Researcher: The target is a stress-response A/B barrel domain-containing protein from Paenibacillus: MVEHLVLFKLKETTTSDQRAEIVETLYTLASIEGIVEFSAGVNHSEEGKSNGFEVGMRIAFRDREALDAYLPSGQHQTTIGKIREHFADVIVLDYTH

The starting antibody Fv, numbered sequentially along each chain, is: VH: EVQLLESGGDLIQPGGSLRLSCAASGVTFRNDALSWVRQAPGKGLEWVSIIFAEGFTAYADSVKGRFTISRDNSKNTLYLQMHSLRAEDTAVYYCARYSLRTREEVWGKGTTVTVSS VL: DIVMTQSPSFLSASVGDRVTITCRASQGIDDNLAWYQQKPGKAPKLLIQAASKLQSGVPSRFSGSGSGTEFTLTISSLQPEDFATYYCQQYYTFPYTFGQGTKVEIK

Computed backbone of the complex, before any changes:
Amino acid sequence: MVEHLVLFKLKETTTSDQRAEIVETLYTLASIEGIVEFSAGVNHSEEGKSNGFEVGMRIAFRDREALDAYLPSGQHQTTIGKIREHFADVIVLDYTH
Amino acid sequence: EVQLLESGGDLIQPGGSLRLSCAASGVTFRNDALSWVRQAPGKGLEWVSIIFAEGFTAYADSVKGRFTISRDNSKNTLYLQMHSLRAEDTAVYYCARYSLRTREEVWGKGTTVTVSS
Amino acid sequence: DIVMTQSPSFLSASVGDRVTITCRASQGIDDNLAWYQQKPGKAPKLLIQAASKLQSGVPSRFSGSGSGTEFTLTISSLQPEDFATYYCQQYYTFPYTFGQGTKVEIK
């Protein structure tokens, strides 16, 4: 199983309503073939170690082939395209277990 | 075999409140999306609400602010709390469970809500 | 909201006929389209997801095609048990929406 973890830093102009809309938009990805677990949400850490990253997303894929098919997929590209204007930075971490 | 059973449908006056339940057997709610879908007498299907395993929810515009979807995984039960009921909420209410892992979907038999003076 | 429009609303056909039902989305939905079958007095049953992927246990005479805004459900050889109402549903964006339904009657 492959874990795909994504952290989003949003532009300072992004409102709390827009942040909620981003999470809602990310949840439309859950229907994509090969995904077996999905979650996304707004950061509520109080540790002071978030470096400004405000939204997290976790996708568990059944295997590496599913991740590789997801990345170039039209649904993935279209969905990210709806919200990409709000991104200031993105961190991605992939690992297998 | 996975089975879902709705309950809590009743005859109620406009402005009233009801709570629907959907109890599951043969499955533990995990890695899933749980939905309510309704069907007015002689009409088509209308999506009402969804809740994901980690608590994200979404609603049809016609029910926002009046209906609240929730889940209790320890009781293997999905709920729909309905307030400020209207005549147009009269329908059979189905619960449905979609597994992200297997991509399979199971429906309950429905429970009837009638909103009439 | 995305409006889903089915055509025809009503269809009468004989056993063995090829039946085609179309569904049009008011905007592009990629392949995020499901087809449901509902028999009188029963809950809906998911037949197809991702426009063309058959659910387990669904007979191979059912097929789906399309992407973007135009979608088709085909029954290659209509059987007596296929008498039902068929719905398309988009799950591309919230709120999810169904088409108005297509009632298939056997002559």

Modeller: Every structure and outcome here comes from computation rather than measurement.

Researcher: Are heavy A33P and light T93D likely to strengthen binding?

Modeller: Yes, likely, so both enter the parent sequence. Heavy 33, in CDR-H1, has no lasting target contact either way. Light T93, in CDR-L3, grazes target T28, while D93 sits near the like-charged target E24. Heavy F56 also loses target V23, and heavy R103 its backbone hydrogen bond to target S31. These contacts don't explain the gain.

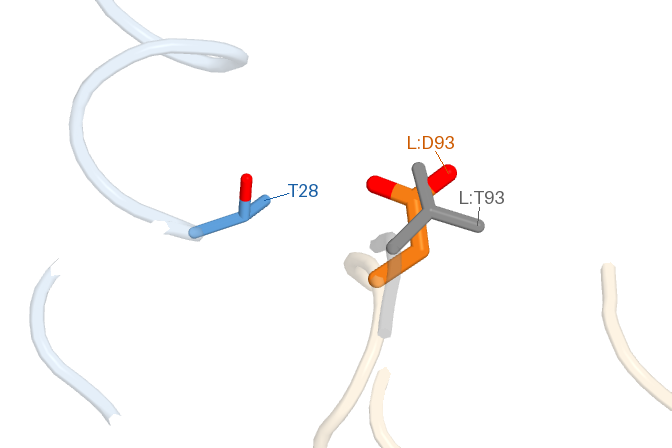
Light T93D near target T28, with the old side chain gray, the new one orange and target residues blue. Dashes in these pictures mark polar contacts in a single prediction; the text goes by what most predictions agree on, which may be fewer bonds.

Researcher: Do heavy F56M and light Y92A undermine what the parent sequence does well?

Modeller: Yes, the predictions say they do. In CDR-H2, methionine keeps target Y27 but trades E24 for V23. Light 92 only brushes the target before and after. Heavy L100 and R103 gain contacts, but light F94 loses target Y27 and T28, so poorer aromatic packing on that helix may be the cost.

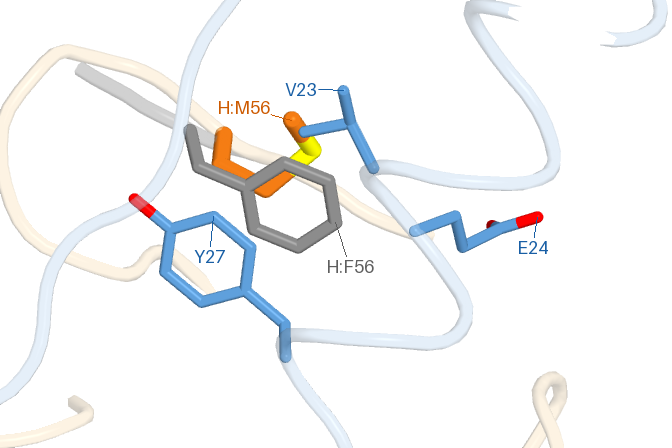
Heavy F56M with target V23, E24 and Y27.

Researcher: Would heavy R30S with heavy F52M be a gain or a loss?

Modeller: A predicted loss. Serine gives up the salt bridge from heavy R30 to target E37. Heavy F52 lies against target Y27 and A30, whereas methionine reaches only Y27. Either change could be responsible.

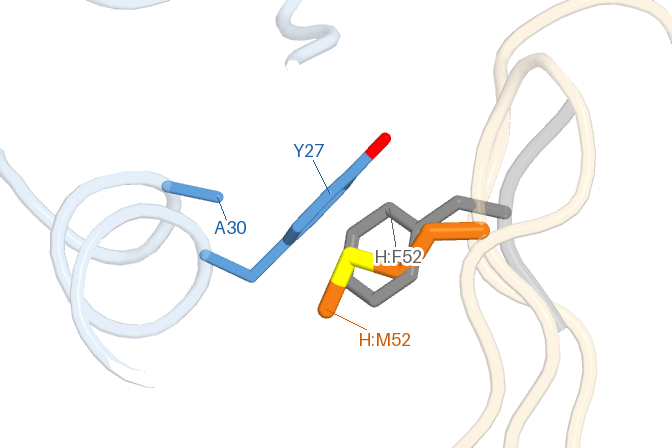
Heavy F52M with target Y27 and A30.

Researcher: What affinity change is expected from heavy F56L, heavy R101N and light F94R?

Modeller: A large decrease, with no reliable pose. In the parent sequence, both phenylalanines rest on target E24 and Y27, and heavy R101, in CDR-H3, pairs with target E37. Removing two rings and a salt bridge together plausibly costs too much.

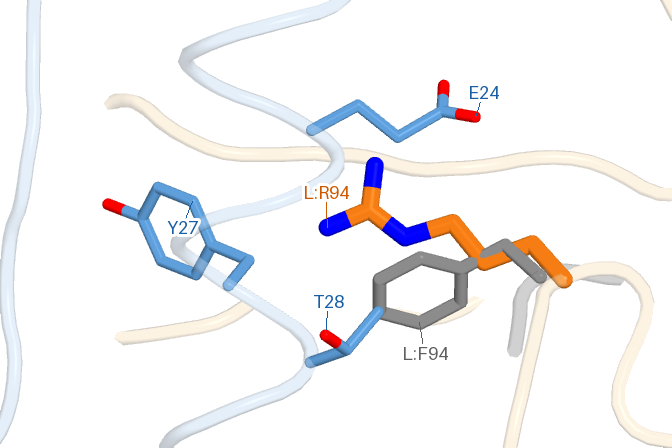
Light F94R overlaid on the earlier pose, with target E24, Y27 and T28.

Researcher: Is binding enhanced by heavy F52I and F56W?

Modeller: No, it is predicted to diminish. Tryptophan keeps target E24 and Y27, but isoleucine holds Y27 without A30. The contact with target S39 passes from heavy E54 to A53. A branched side chain may cover less of this surface than a ring.

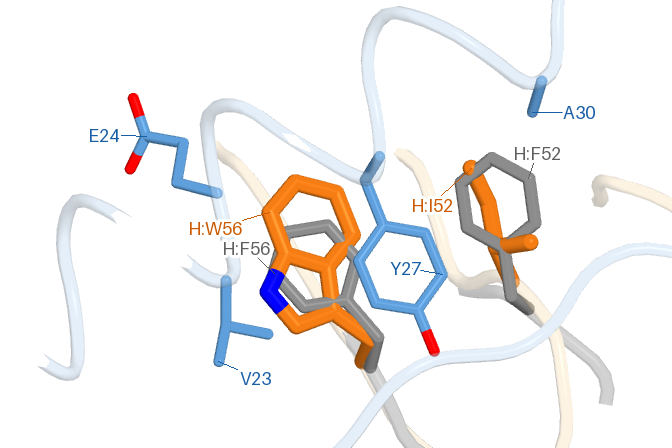
Heavy F56W and F52I with target V23, E24, Y27 and A30.

Researcher: Are light D30Y and Y92I likely to strengthen binding?

Modeller: Yes, likely, and this mutant becomes the parent sequence. Light D30, in CDR-L1, hardly reaches target Q75. Tyrosine lies against target G74 and Q75 and hydrogen-bonds to T78 and the G74 backbone. Light 92 stays marginal, so the ring and hydroxyl of Y30 are the likelier cause, though neither swap is isolated.

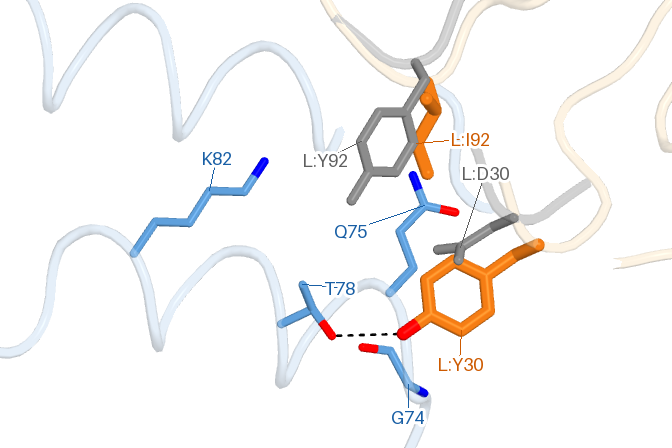
Light D30Y and Y92I with target G74, Q75, T78 and K82.

Researcher: Do heavy F52W, F56V and R101L undermine the parent sequence?

Modeller: Yes, severely, in the predictions. Leucine touches target V36 but cannot form the salt bridge to E37. Tryptophan loses target A30, and although valine keeps target E24 and Y27, light F94 slips off Y27. Both charge pairing and fit may suffer.

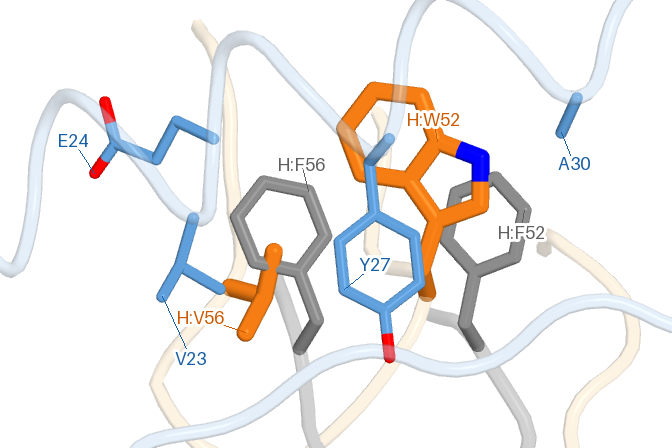
Heavy F56V and F52W with target V23, E24, Y27 and A30.

Researcher: Would heavy F52L with heavy R103Y be a gain or a loss?

Modeller: A large predicted loss, leaving the pose uncertain. In the parent sequence, heavy R103 hydrogen-bonds to the backbone of target I32 and I35. Arginine can donate to several carbonyls at once, which tyrosine cannot. Heavy 52 also loses its ring, so the blame may be shared.

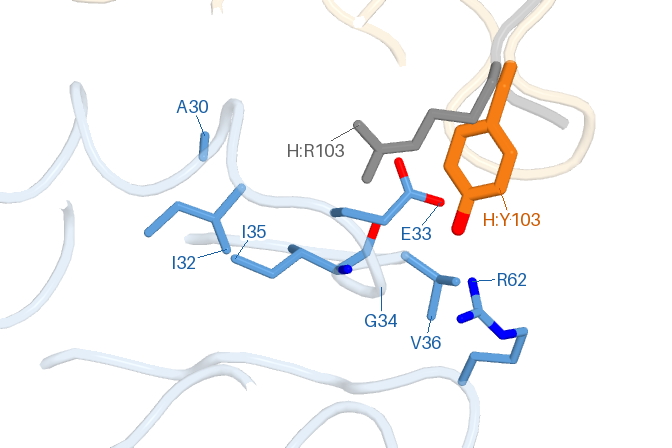
Heavy R103Y overlaid on the earlier pose, with target A30, I32 through V36, and R62.

Researcher: What affinity change is expected from light Y30N and I92Y?

Modeller: A large decrease. Asparagine only skims target G74 and Q75, losing the tyrosine's packing and hydrogen bonds. Light Y92 now meets target K82, and heavy R103 regains the target S31 backbone, but these evidently don't compensate. That supports a central role for light Y30.

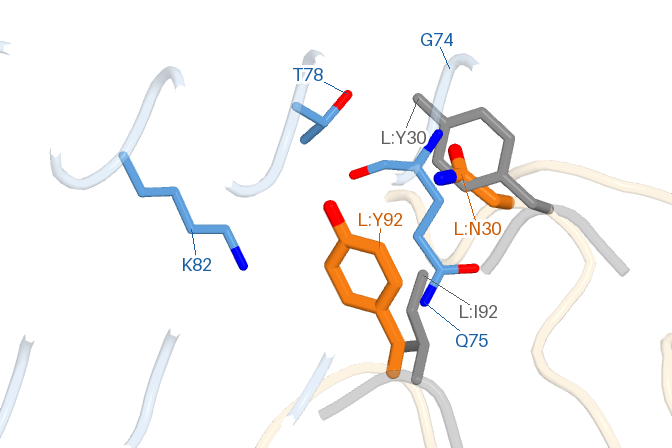
Light Y30N and I92Y with target G74, Q75, T78 and K82.

Researcher: Is binding enhanced by heavy F52N and F56E?

Modeller: No, predicted binding falls sharply, and no convincing pose emerges. Both rings against target Y27 become polar side chains, and the glutamate would probably bring negative charge close to target E24.

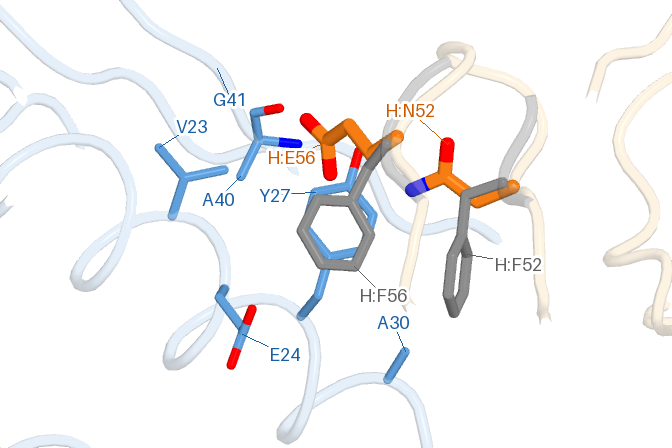
Heavy F56E and F52N overlaid on the earlier pose, with target V23, E24, Y27, A30, A40 and G41.

Researcher: Are heavy E54W, heavy L100F and light D93S likely to strengthen binding?

Modeller: No, they probably weaken it greatly, and the mutant cannot be placed with confidence. In the parent sequence, heavy E54 meets target S39, heavy L100 fits against target V36 and E37, and light D93 is peripheral. Two bulkier side chains might crowd that strand.

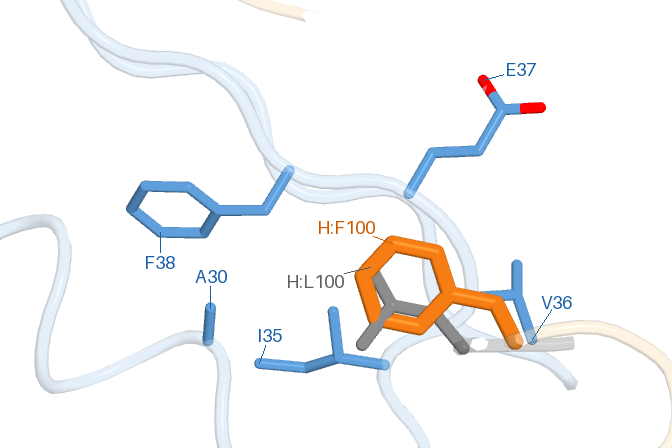
Heavy L100F overlaid on the earlier pose, with target A30 and I35 through F38.

Researcher: Do heavy N31L and F56L undermine the parent sequence?

Modeller: Yes, predicted binding drops steeply and the pose shifts. Heavy 31 loses its faint touch on target E37. Heavy L56 leaves target E24 and Y27 and just grazes T28. Heavy F52, heavy R103 and light F94 each lose a contact too, suggesting that the ring at 56 helps seat the antibody.

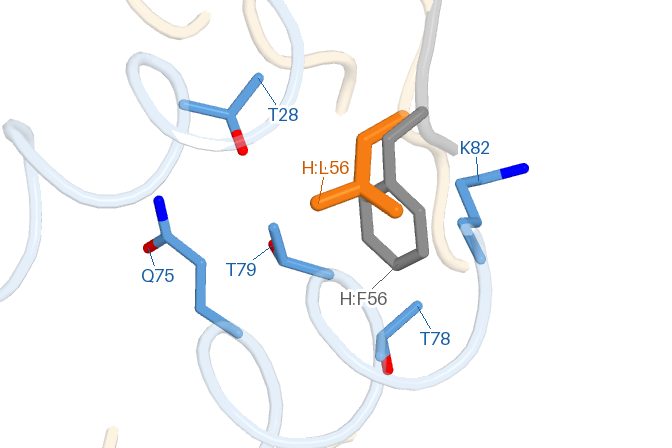
Heavy F56L, with the old binder overlaid on the new pose, and target T28, Q75, T78, T79 and K82.

Researcher: Would heavy F52Y, heavy E54G and light I92Y be a gain or a loss?

Modeller: A predicted gain, and all three join the parent sequence. Heavy Y52 keeps both target Y27 and A30, glycine gives up target S39, and light Y92 settles against target Q75, which isoleucine only brushed. The added packing may help, as may removing an acid near the strand bearing target E37, but their shares can't be separated.

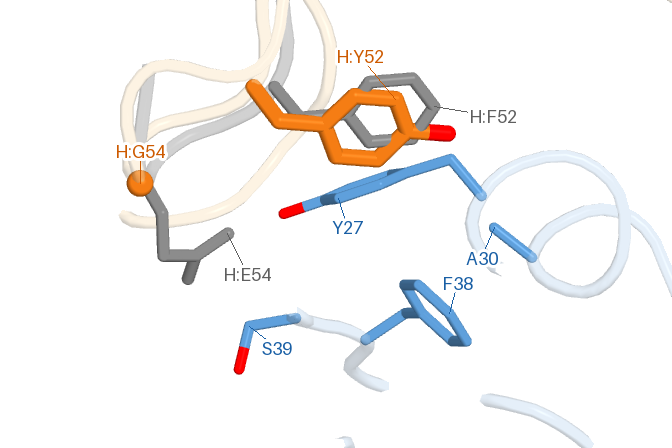
Heavy F52Y and E54G with target Y27, A30, F38 and S39.

Researcher: What affinity change is expected from heavy F56Y and light F94Y?

Modeller: A large decrease. Heavy Y56 keeps target E24 and Y27, while light Y94 keeps Y27 and T28 but loses E24. So small a change in contacts hardly explains it, though the added hydroxyls may lack room or partners.

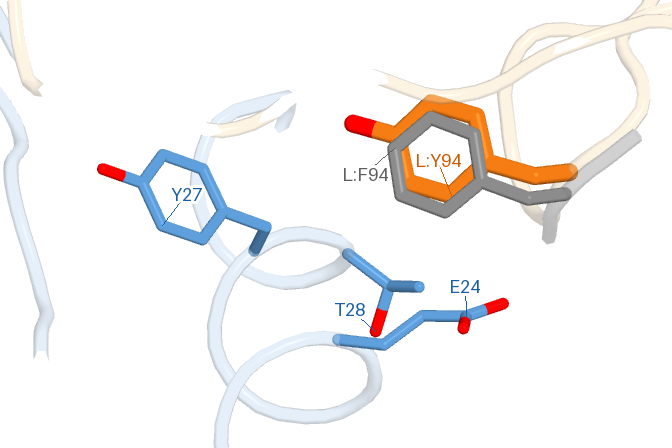
Light F94Y with target E24, Y27 and T28.

Researcher: Is binding enhanced by light K53H and F94M?

Modeller: No, diminished in the predictions. In CDR-L2, the mostly neutral histidine loses lysine's salt bridge to target E33. Methionine retains only a faint touch on target E24, where the ring covered E24, Y27 and T28. Both losses probably contribute.

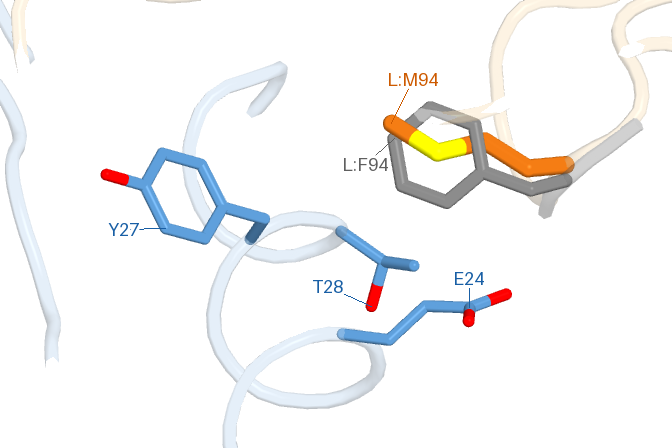
Light F94M with target E24, Y27 and T28.

Researcher: Which design comes out best?

Modeller: The one carrying heavy A33P, F52Y and E54G with light D30Y and T93D, light 92 having returned to tyrosine. It has a confidently modelled interface and is predicted to bind far better than the start: VH: EVQLLESGGDLIQPGGSLRLSCAASGVTFRNDPLSWVRQAPGKGLEWVSIIYAGGFTAYADSVKGRFTISRDNSKNTLYLQMHSLRAEDTAVYYCARYSLRTREEVWGKGTTVTVSS VL: DIVMTQSPSFLSASVGDRVTITCRASQGIYDNLAWYQQKPGKAPKLLIQAASKLQSGVPSRFSGSGSGTEFTLTISSLQPEDFATYYCQQYYDFPYTFGQGTKVEIK

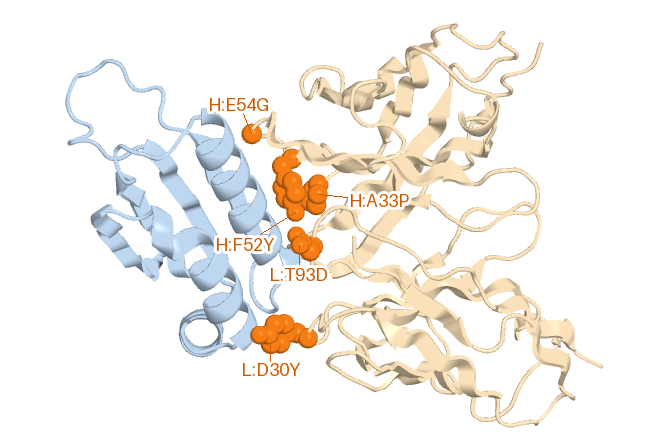
The final complex, with the target pale blue, the binder pale orange and side chains that differ from the start as orange spheres.

Researcher: What does this target want from a binder?

Modeller: The predictions favor aromatic rings around target Y27: phenylalanine at heavy 56 and light 94, and tyrosine or phenylalanine at heavy 52, reaching A30. They favor tyrosine at light 30 against target G74, Q75 and T78, with light N32 and Y92 also meeting Q75.

Positive charges suit the exposed acids, with heavy R30 and R101 at target E37 and light K53 at target E33. Heavy R103 supplies backbone hydrogen bonds, and heavy L100 fits against the strand.

The predictions argue against removing those charges, adding bulk along the strand, or replacing heavy F56 and light F94, even with tyrosine. Since the swaps come in groups, each single-position preference remains an inference.